# Fitting a nanobody to citrate lyase ACP

How does a binder grip a mostly helical surface where aromatic rings lie among acidic and basic side chains? Covering the rings shields them from water, but burying a charge without a partner is costly. This is the problem posed by our site on citrate lyase ACP, an acyl carrier protein from Peptoniphilus grossensis.

Target sequence: MTIKDVKKGDIHIQIESENENTTVELTSPSKLQFGEQIENLIKETVKKCTDKNYNIIAIDNGAYDYIIKSRVEYAVFEHEGISDIDWRSLL

Starting nanobody: EVQLVESGGGLVQPGGSLRLSCAASGRTDDIPLMAWFRQAPGQEREFVAGIFWHPGKTLYADSVRGRFTNSRDNSKNTLYLQMNSLRAEDTAVYYCAAATSFRSGKLLRAEMYDYWGQGTLVTVSS

Computed backbone of the complex, before any changes:
């Protein structure tokens, strides 16, 4: 997957594998100017979402920060899943 | 600084339909997740349906899957819940809720949600 496969203003987040620390492999047209900021936002969002750490591939096509946060949150949700058991097991 | 206002509750016969609305106002840019919860008398609030605002992905409790549909109007920051094939067990006060952050494994938990509406009563009775 390359930048042209990602809609303008969006970012693709792929969770590869669990690791000791979260890493980000970033592809972005803005990597030189904003790469560190994008990588840090991804890492901070993962930390807020979960206790786990992941190797992450990120392919950015000019996403705003709120989109980056949202795509990371959604990727974590899809990867870790949700179970109907959560409310059935609250007793 | 987010305000949620539910509307559309009322009395309906079993098998009937009702549409709830939740208008969100204020600083909504940081709201990735909204949900409907309901509370029947003597029960705790239970998750009904949710939406990740970006990309617009909807989720449903098993008890309502196939009968209820979330939808949204981005231009009005409004979440809708279309409730079809209503049953007496759907009687409850329905609450709209919004979360400013997501925590894995907590989506169904009321404590993850920072903002709540006042509730709208839905009564399903003959």
């Amino acid at each position: 997957m390359t930048i042209k496969d990602v809609k303008k203003g969006d970012i693709h987040i792929q969770i590869e594998s669990e690791n000791e620390n979260t890493t980000v492999e970033l592809t972005s047209p803005s990597k030189l100017q904003f790469g560190e900021q994008i990588e840090n936002l991804i890492k901070e969002t993962v930390k807020k979402c979960t206790d786990k750490n992941y190797n992450i591939i990120a392919i950015d096509n000019g996403a705003y920060d709120y989109i980056i946060k949202s795509r990371v949150e959604y990727a974590v949700f899809e990867h870790e899943g949700i179970s109907d058991i959560d409310w059935r097991s609250l007793l | 600084e987010v305000q949620l206002v539910e509307s559309g509750g009322g009395l309906v016969q079993p098998g009937g339909s009702l549409r709830l609305s939740c208008a969100a106002s204020g600083r909504t840019d940081d709201i990735p997740l909204m949900a409907w919860f309901r509370q029947a008398p003597g029960q705790e609030r239970e998750f009904v349906a949710g939406i990740f605002w970006h990309p617009g992905k909807t989720l449903y409790a098993d008890s309502v899957r196939g009968r209820f549909t979330n939808s949204r109007d981005n231009s009005k920051n409004t979440l809708y819940l279309q409730m079809n094939s209503l049953r007496a067990e759907d009687t409850a006060v329905y609450y709209c809720a919004a979360a400013t952050s997501f925590r894995s494994g907590k989506l169904l938990r009321a404590e993850m949600y920072d903002y709540w509406g006042q509730g709208t009563l839905v009564t399903v009775s003959s």

Every structure and every change in binding here is computed, and none is confirmed by measurement. Numbering runs sequentially along each chain, without an antibody scheme.

At the outset, the binder's CDR2 loop lies against target Ser70, Tyr74 and Phe77, while CDR3 reaches from those helical residues to target Cys49 and Asp51. Each variant mutates the working design, meaning the best nanobody so far.

## Phe52 to Pro, Gly105 to Asn

What's the verdict on this pair?

Result: Unfavourable, with weaker predicted binding. Phe52 in CDR2 rests against target Tyr74 and Phe77, while Gly105 in CDR3 has no steady partner. The variant cannot be placed reliably, so losing the ring is only a plausible cause.

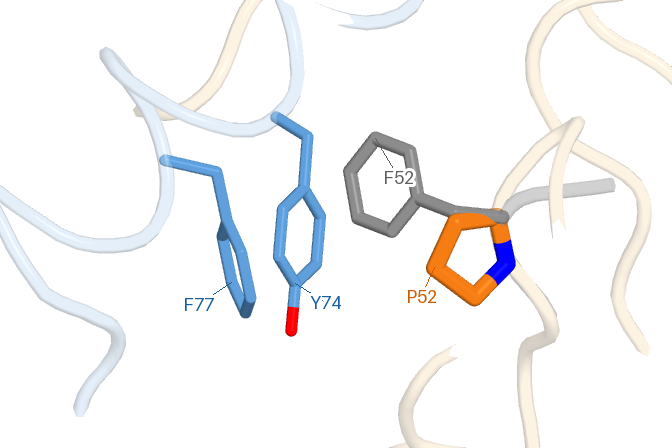
Phe52 to Pro overlaid on the earlier pose, with the old side chain gray, the new orange, and target Tyr74 and Phe77 blue. The close-ups each come from a single predicted structure, whose polar contacts are dashed; only those that persist from model to model count as bonds in the text.

## Phe52 to Pro

If this proline were the only difference, would binding stay the same?

Result: No, it is predicted to decrease. Again no dependable pose emerges. Proline suffices for a loss, probably because it removes aromatic packing and constrains the backbone.

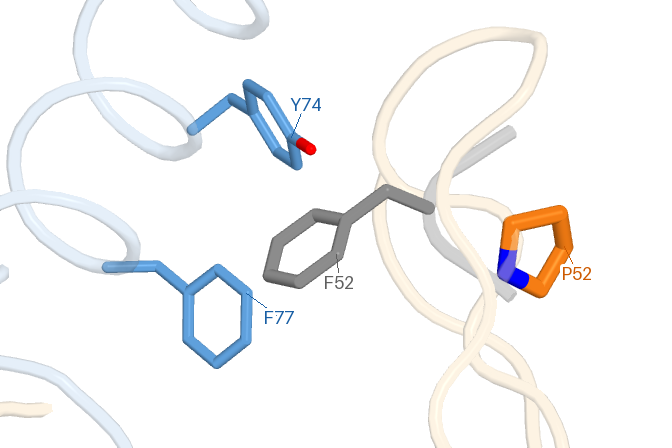
Phe52 to Pro overlaid on the earlier pose, beside target Tyr74 and Phe77.

## Phe102 to Leu, Gly105 to Arg

Can you tell whether these CDR3 mutations damage the interface?

Result: Yes, predicted binding suffers. Phe102 sits against target Cys49, Glu73 and Phe77. Leucine may fill that space poorly, or arginine may crowd the loop; the variant's pose is too uncertain to say.

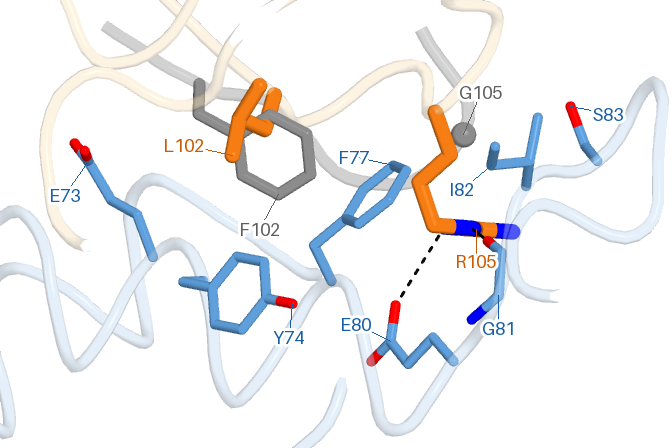
Phe102 to Leu and Gly105 to Arg, near target Glu73, Phe77 and Glu80.

## Arg103 to Ile, Ser104 to Phe

How do two hydrophobic replacements in CDR3 fare?

Result: Unfavourably, as modelled binding weakens. Arg103 forms a salt bridge with target Asp51, and Ser104 hydrogen-bonds to target Glu80. Neither new side chain can do the same, which may explain why no convincing pose appears.

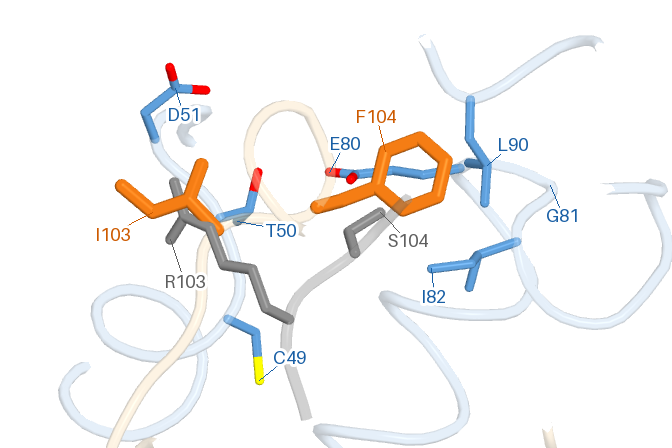
Arg103 to Ile and Ser104 to Phe, near target Cys49, Asp51 and Glu80.

## Asp29 to Tyr, Gly105 to Glu

With only these differences, would binding hold steady?

Result: No, it is expected to fall. Asp29 in CDR1 merely grazes target Tyr66, and Gly105 has no stable contact to lose. With the new pose unresolved, contacts do not explain the decline.

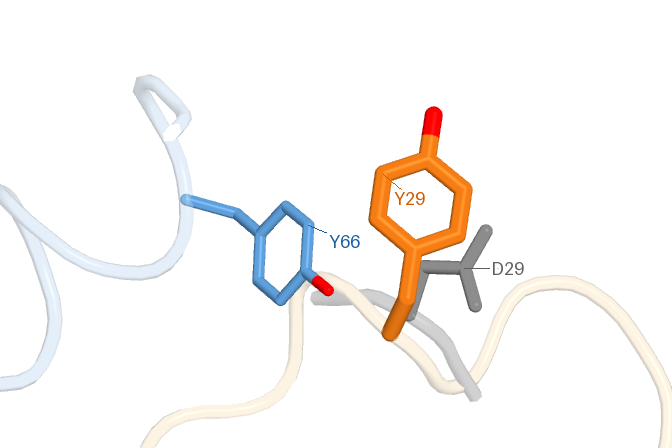
Asp29 to Tyr, beside target Tyr66.

## His54 to Phe, Ser104 to Gly

Do these mutations harm the interface?

Result: Yes, computed binding suffers. His54 in CDR2 lies against target Ser70 and makes a backbone hydrogen bond to it. Phenylalanine is less polar, while glycine removes the hydroxyl that engages target Glu80. Either could matter in this uncertainly placed variant, and the starting nanobody remains the working design.

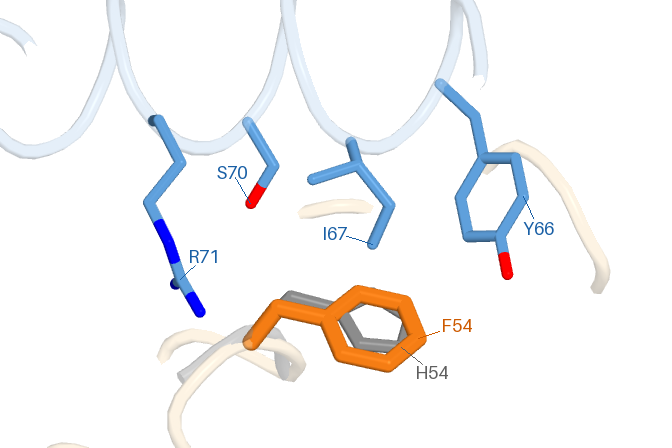
His54 to Phe overlaid on the earlier pose, near target Tyr66, Ile67, Ser70 and Arg71.

## Asp29 to Leu, Asp30 to Trp

What's the verdict on replacing both CDR1 aspartates?

Result: Favourable, as predicted binding improves. The aspartates only skim target Tyr66 and Lys69. Now Leu29 leans on that tyrosine, and Trp30 spreads across target Asp65, Tyr66 and Lys69. The added packing seems to outweigh the loss of binder His54's hydrogen bond to target Ser70. Both mutations are carried forward.

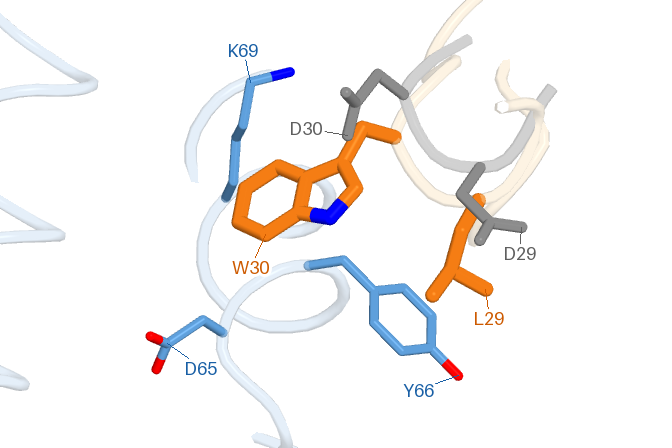
Asp29 to Leu and Asp30 to Trp, beside target Asp65, Tyr66 and Lys69.

## Pro32 to Phe

If this CDR1 mutation were the only difference, would binding remain the same?

Result: Yes, it is predicted to stay about level. Both residues contact target Glu73, so the larger ring finds no new partner. Binder Phe102 gains contact with target Val76 without evident benefit, and the working design keeps proline.

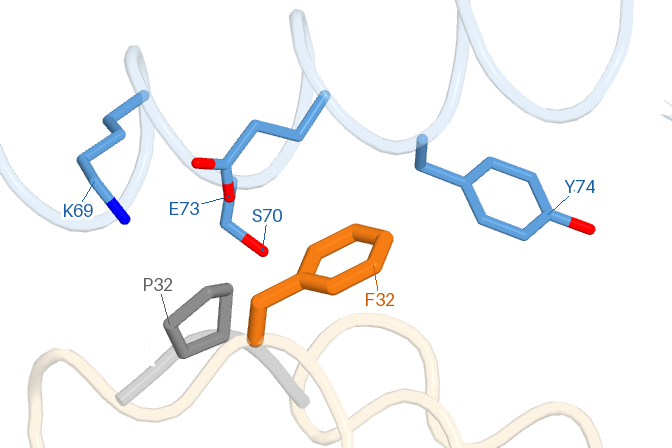
Pro32 to Phe, near target Lys69, Ser70, Glu73 and Tyr74.

## Leu29 to Phe, Trp30 to Asp

Would you say this pair damages the interface?

Result: Yes, modelled binding weakens. Phe29 still meets target Tyr66, but Asp30 only brushes it and gives up target Asp65 and Lys69. Losing the broad indole ring is the likelier cause, and neither mutation is kept.

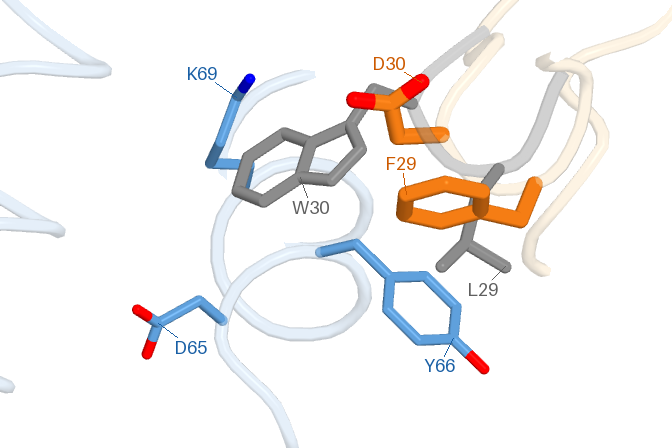
Leu29 to Phe and Trp30 to Asp, beside target Asp65, Tyr66 and Lys69.

## Leu29 to Asp, Pro55 to Val

How should we judge this combination?

Result: Neutral, with predicted binding about unchanged. Asp29 retains contact with target Tyr66, and Val55 in CDR2 meets target Tyr74 as proline does. Leucine may therefore be dispensable, although a new backbone hydrogen bond between binder Trp30 and target Lys69 could mask a cost. The working design stands.

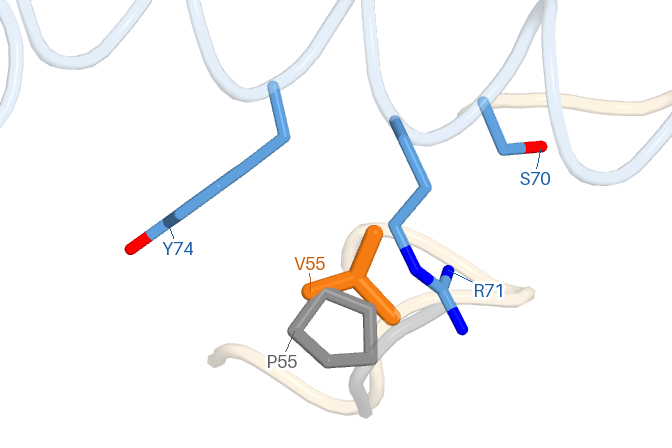
Pro55 to Val, near target Ser70, Arg71 and Tyr74.

## Met34 to Val, Pro55 to Glu

Would binding be the same with just these two mutations?

Result: No, it is predicted to increase. Glu55 preserves the contact with target Tyr74, adding a hydrogen bond to target Ser70 and a salt bridge with target Arg71. The pose shifts, and binder His54 gains a backbone hydrogen bond to that arginine.

Charge pairing is an attractive explanation, though Val34 in CDR1, which like methionine has no steady target contact, could act indirectly. Both join the working design.

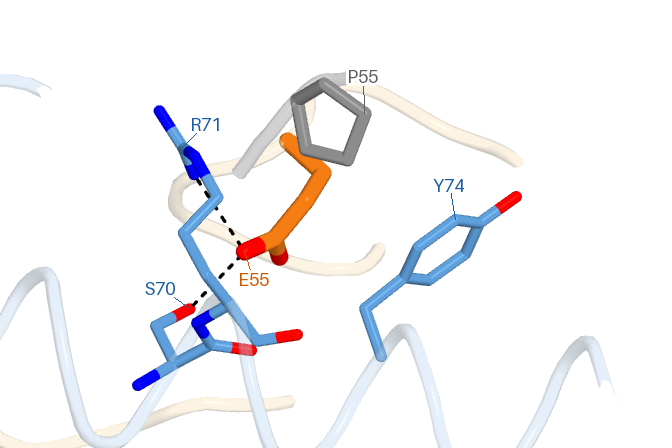
Pro55 to Glu, near target Ser70, Arg71 and Tyr74.

## Phe52 to Met, Leu107 to Ile

Do these hydrophobic exchanges hurt the interface?

Result: Yes, predicted binding suffers greatly. Phe52 and CDR3's Leu107 both press against target Phe77, and their replacements yield no trustworthy pose. This patch seems to demand a particular shape as well as hydrophobicity.

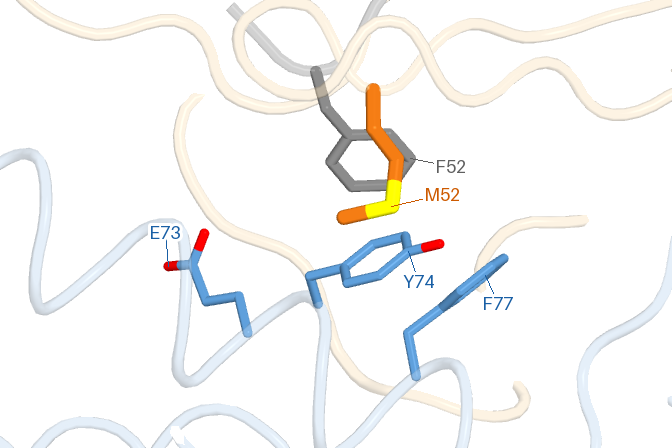
Phe52 to Met, near target Glu73, Tyr74 and Phe77.

## Leu59 to Tyr, Ser104 to Thr

What's the verdict on enlarging these two residues?

Result: Unfavourable, with weaker computed binding. Thr104 keeps serine's hydrogen bonds and adds packing against target Val76 and Glu80. However, Tyr59 in CDR2 loses leucine's contact with target Phe77, and binder His54 loses its bond to target Arg71. Those losses may outweigh the local gains.

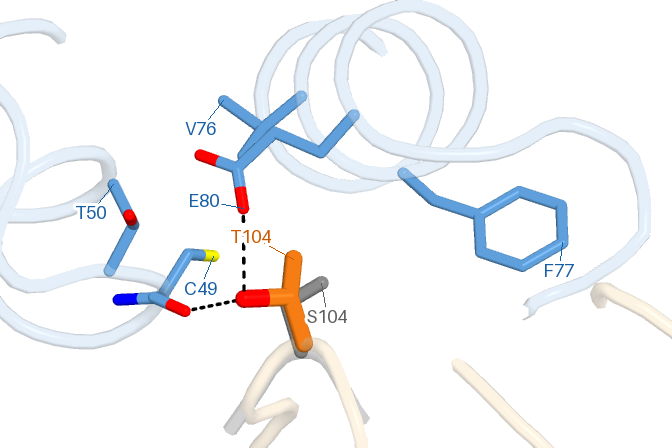
Ser104 to Thr, near target Cys49, Val76 and Glu80.

## Phe52 to Asn, Leu107 to Asn

If two asparagines were the only differences, would binding hold?

Result: No, it is expected to drop sharply. Small polar amides replace hydrophobic groups covering target Tyr74 and Phe77. They probably suit those rings poorly, though there is no reliable pose to inspect.

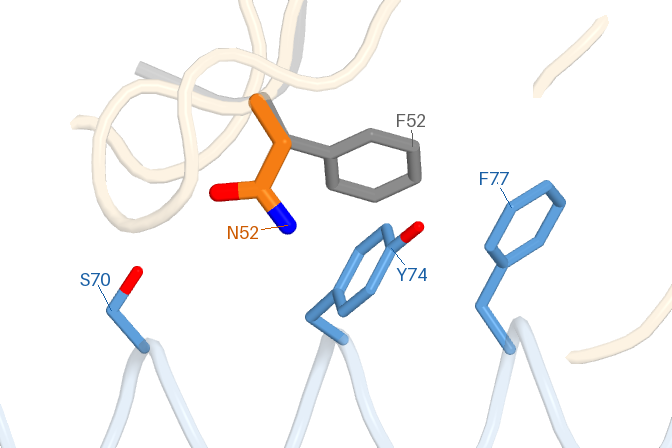
Phe52 to Asn overlaid on the earlier pose, near target Ser70, Tyr74 and Phe77.

## Phe52 to Tyr

Can you tell whether one added hydroxyl damages the interface?

Result: Yes, modelled binding is far weaker. Tyr52 still meets target Tyr74 and Phe77, while binder Phe102 loses its packing against target Glu73. The contacts hardly explain so large a fall, but burying a hydroxyl may be costly. The working design keeps Phe52.

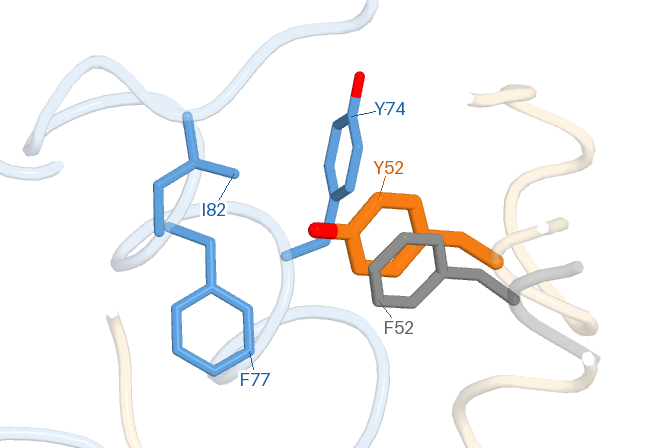
Phe52 to Tyr, beside target Tyr74, Phe77 and Ile82.

## Pro32 to Phe, alongside Val34 and Glu55

What's the verdict on this mutation in the current working design?

Result: Strongly favourable, with much better predicted binding. Where proline meets only target Glu73, Phe32 also reaches target Tyr74. Binder Phe102 again gains target Val76, while binder Glu55 and Arg103 give up some contact.

Why is the same mutation neutral earlier? The pose shift accompanying Val34 and Glu55 plausibly brings the tyrosine within reach. Phe32 is carried forward.

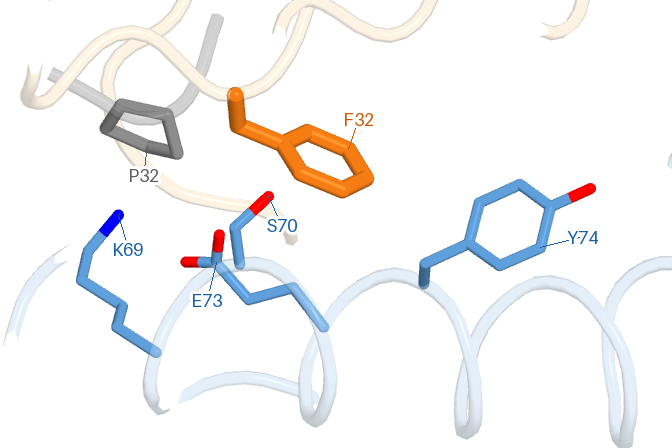
Pro32 to Phe, near target Lys69, Ser70, Glu73 and Tyr74.

## Leu29 to Tyr, Phe102 to Gly

Would these mutations leave binding as it is?

Result: No, it is predicted to fall steeply. Tyr29 maintains contact with target Tyr66, but Gly102 scarcely reaches the surface that phenylalanine covers at target Cys49, Glu73, Val76 and Phe77. Binder Phe32 also loses target Tyr74, and binder Phe52 loses target Phe77, suggesting that the rings position one another. Neither mutation is kept.

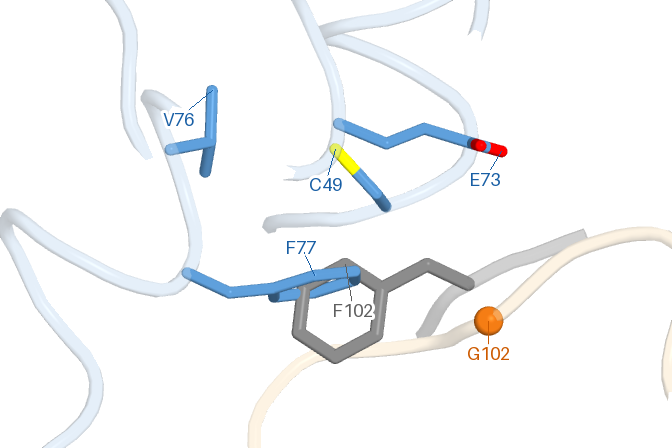
Phe102 to Gly, near target Cys49, Glu73, Val76 and Phe77.

## Phe32 to Lys, Thr100 to Phe

Does this pair harm the interface?

Result: Yes, computed binding suffers badly. Lys32 hydrogen-bonds to target Ser70, but loses target Tyr74 and forms no salt bridge with target Glu73. Phe100 in CDR3 simply retains the backbone bond to target Lys69. Lost aromatic packing may be responsible, along with contacts shed by binder His54 and Phe102. The working design stands.

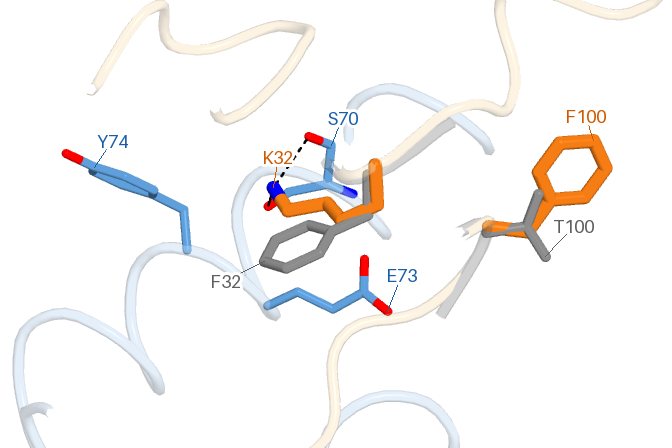
Phe32 to Lys and Thr100 to Phe, near target Ser70, Glu73 and Tyr74.

## What does this target want?

The best design carries Asp29 to Leu, Asp30 to Trp, Pro32 to Phe, Met34 to Val and Pro55 to Glu. Its interface is confidently modelled, and it is predicted to bind far better than the starting nanobody.

Final sequence: EVQLVESGGGLVQPGGSLRLSCAASGRTLWIFLVAWFRQAPGQEREFVAGIFWHEGKTLYADSVRGRFTNSRDNSKNTLYLQMNSLRAEDTAVYYCAAATSFRSGKLLRAEMYDYWGQGTLVTVSS

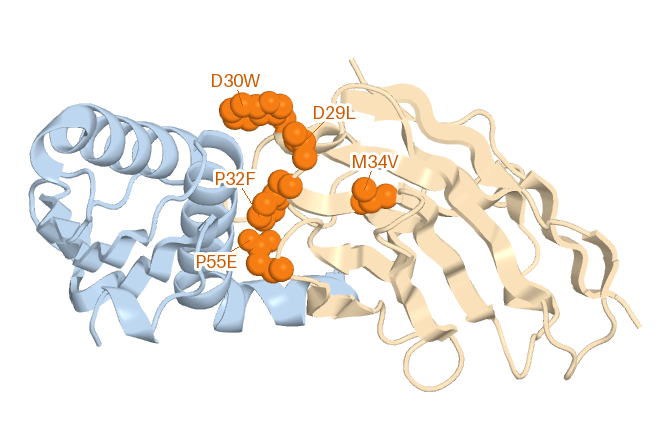
The whole final complex, with the target pale blue, the binder pale orange and side chains that differ from the start as orange spheres.

The predictions favour a hydrophobic core of binder Phe32, Phe52, Phe102 and Leu107 around target Glu73, Tyr74 and Phe77, with the benefit of Phe32 depending on its background. Beside that core, they favour a broad ring at binder position 30 against target Tyr66 and an acid at position 55 facing target Arg71, although neither is tested alone. Position 29 appears more tolerant.

At the polar edge, they favour keeping binder Arg103 and Ser104 to partner target Asp51 and Glu80. They argue against replacing Phe52, even with tyrosine, and, on the evidence of paired mutations, against shrinking Trp30 or Phe102, putting lysine at position 32, or making that polar edge hydrophobic.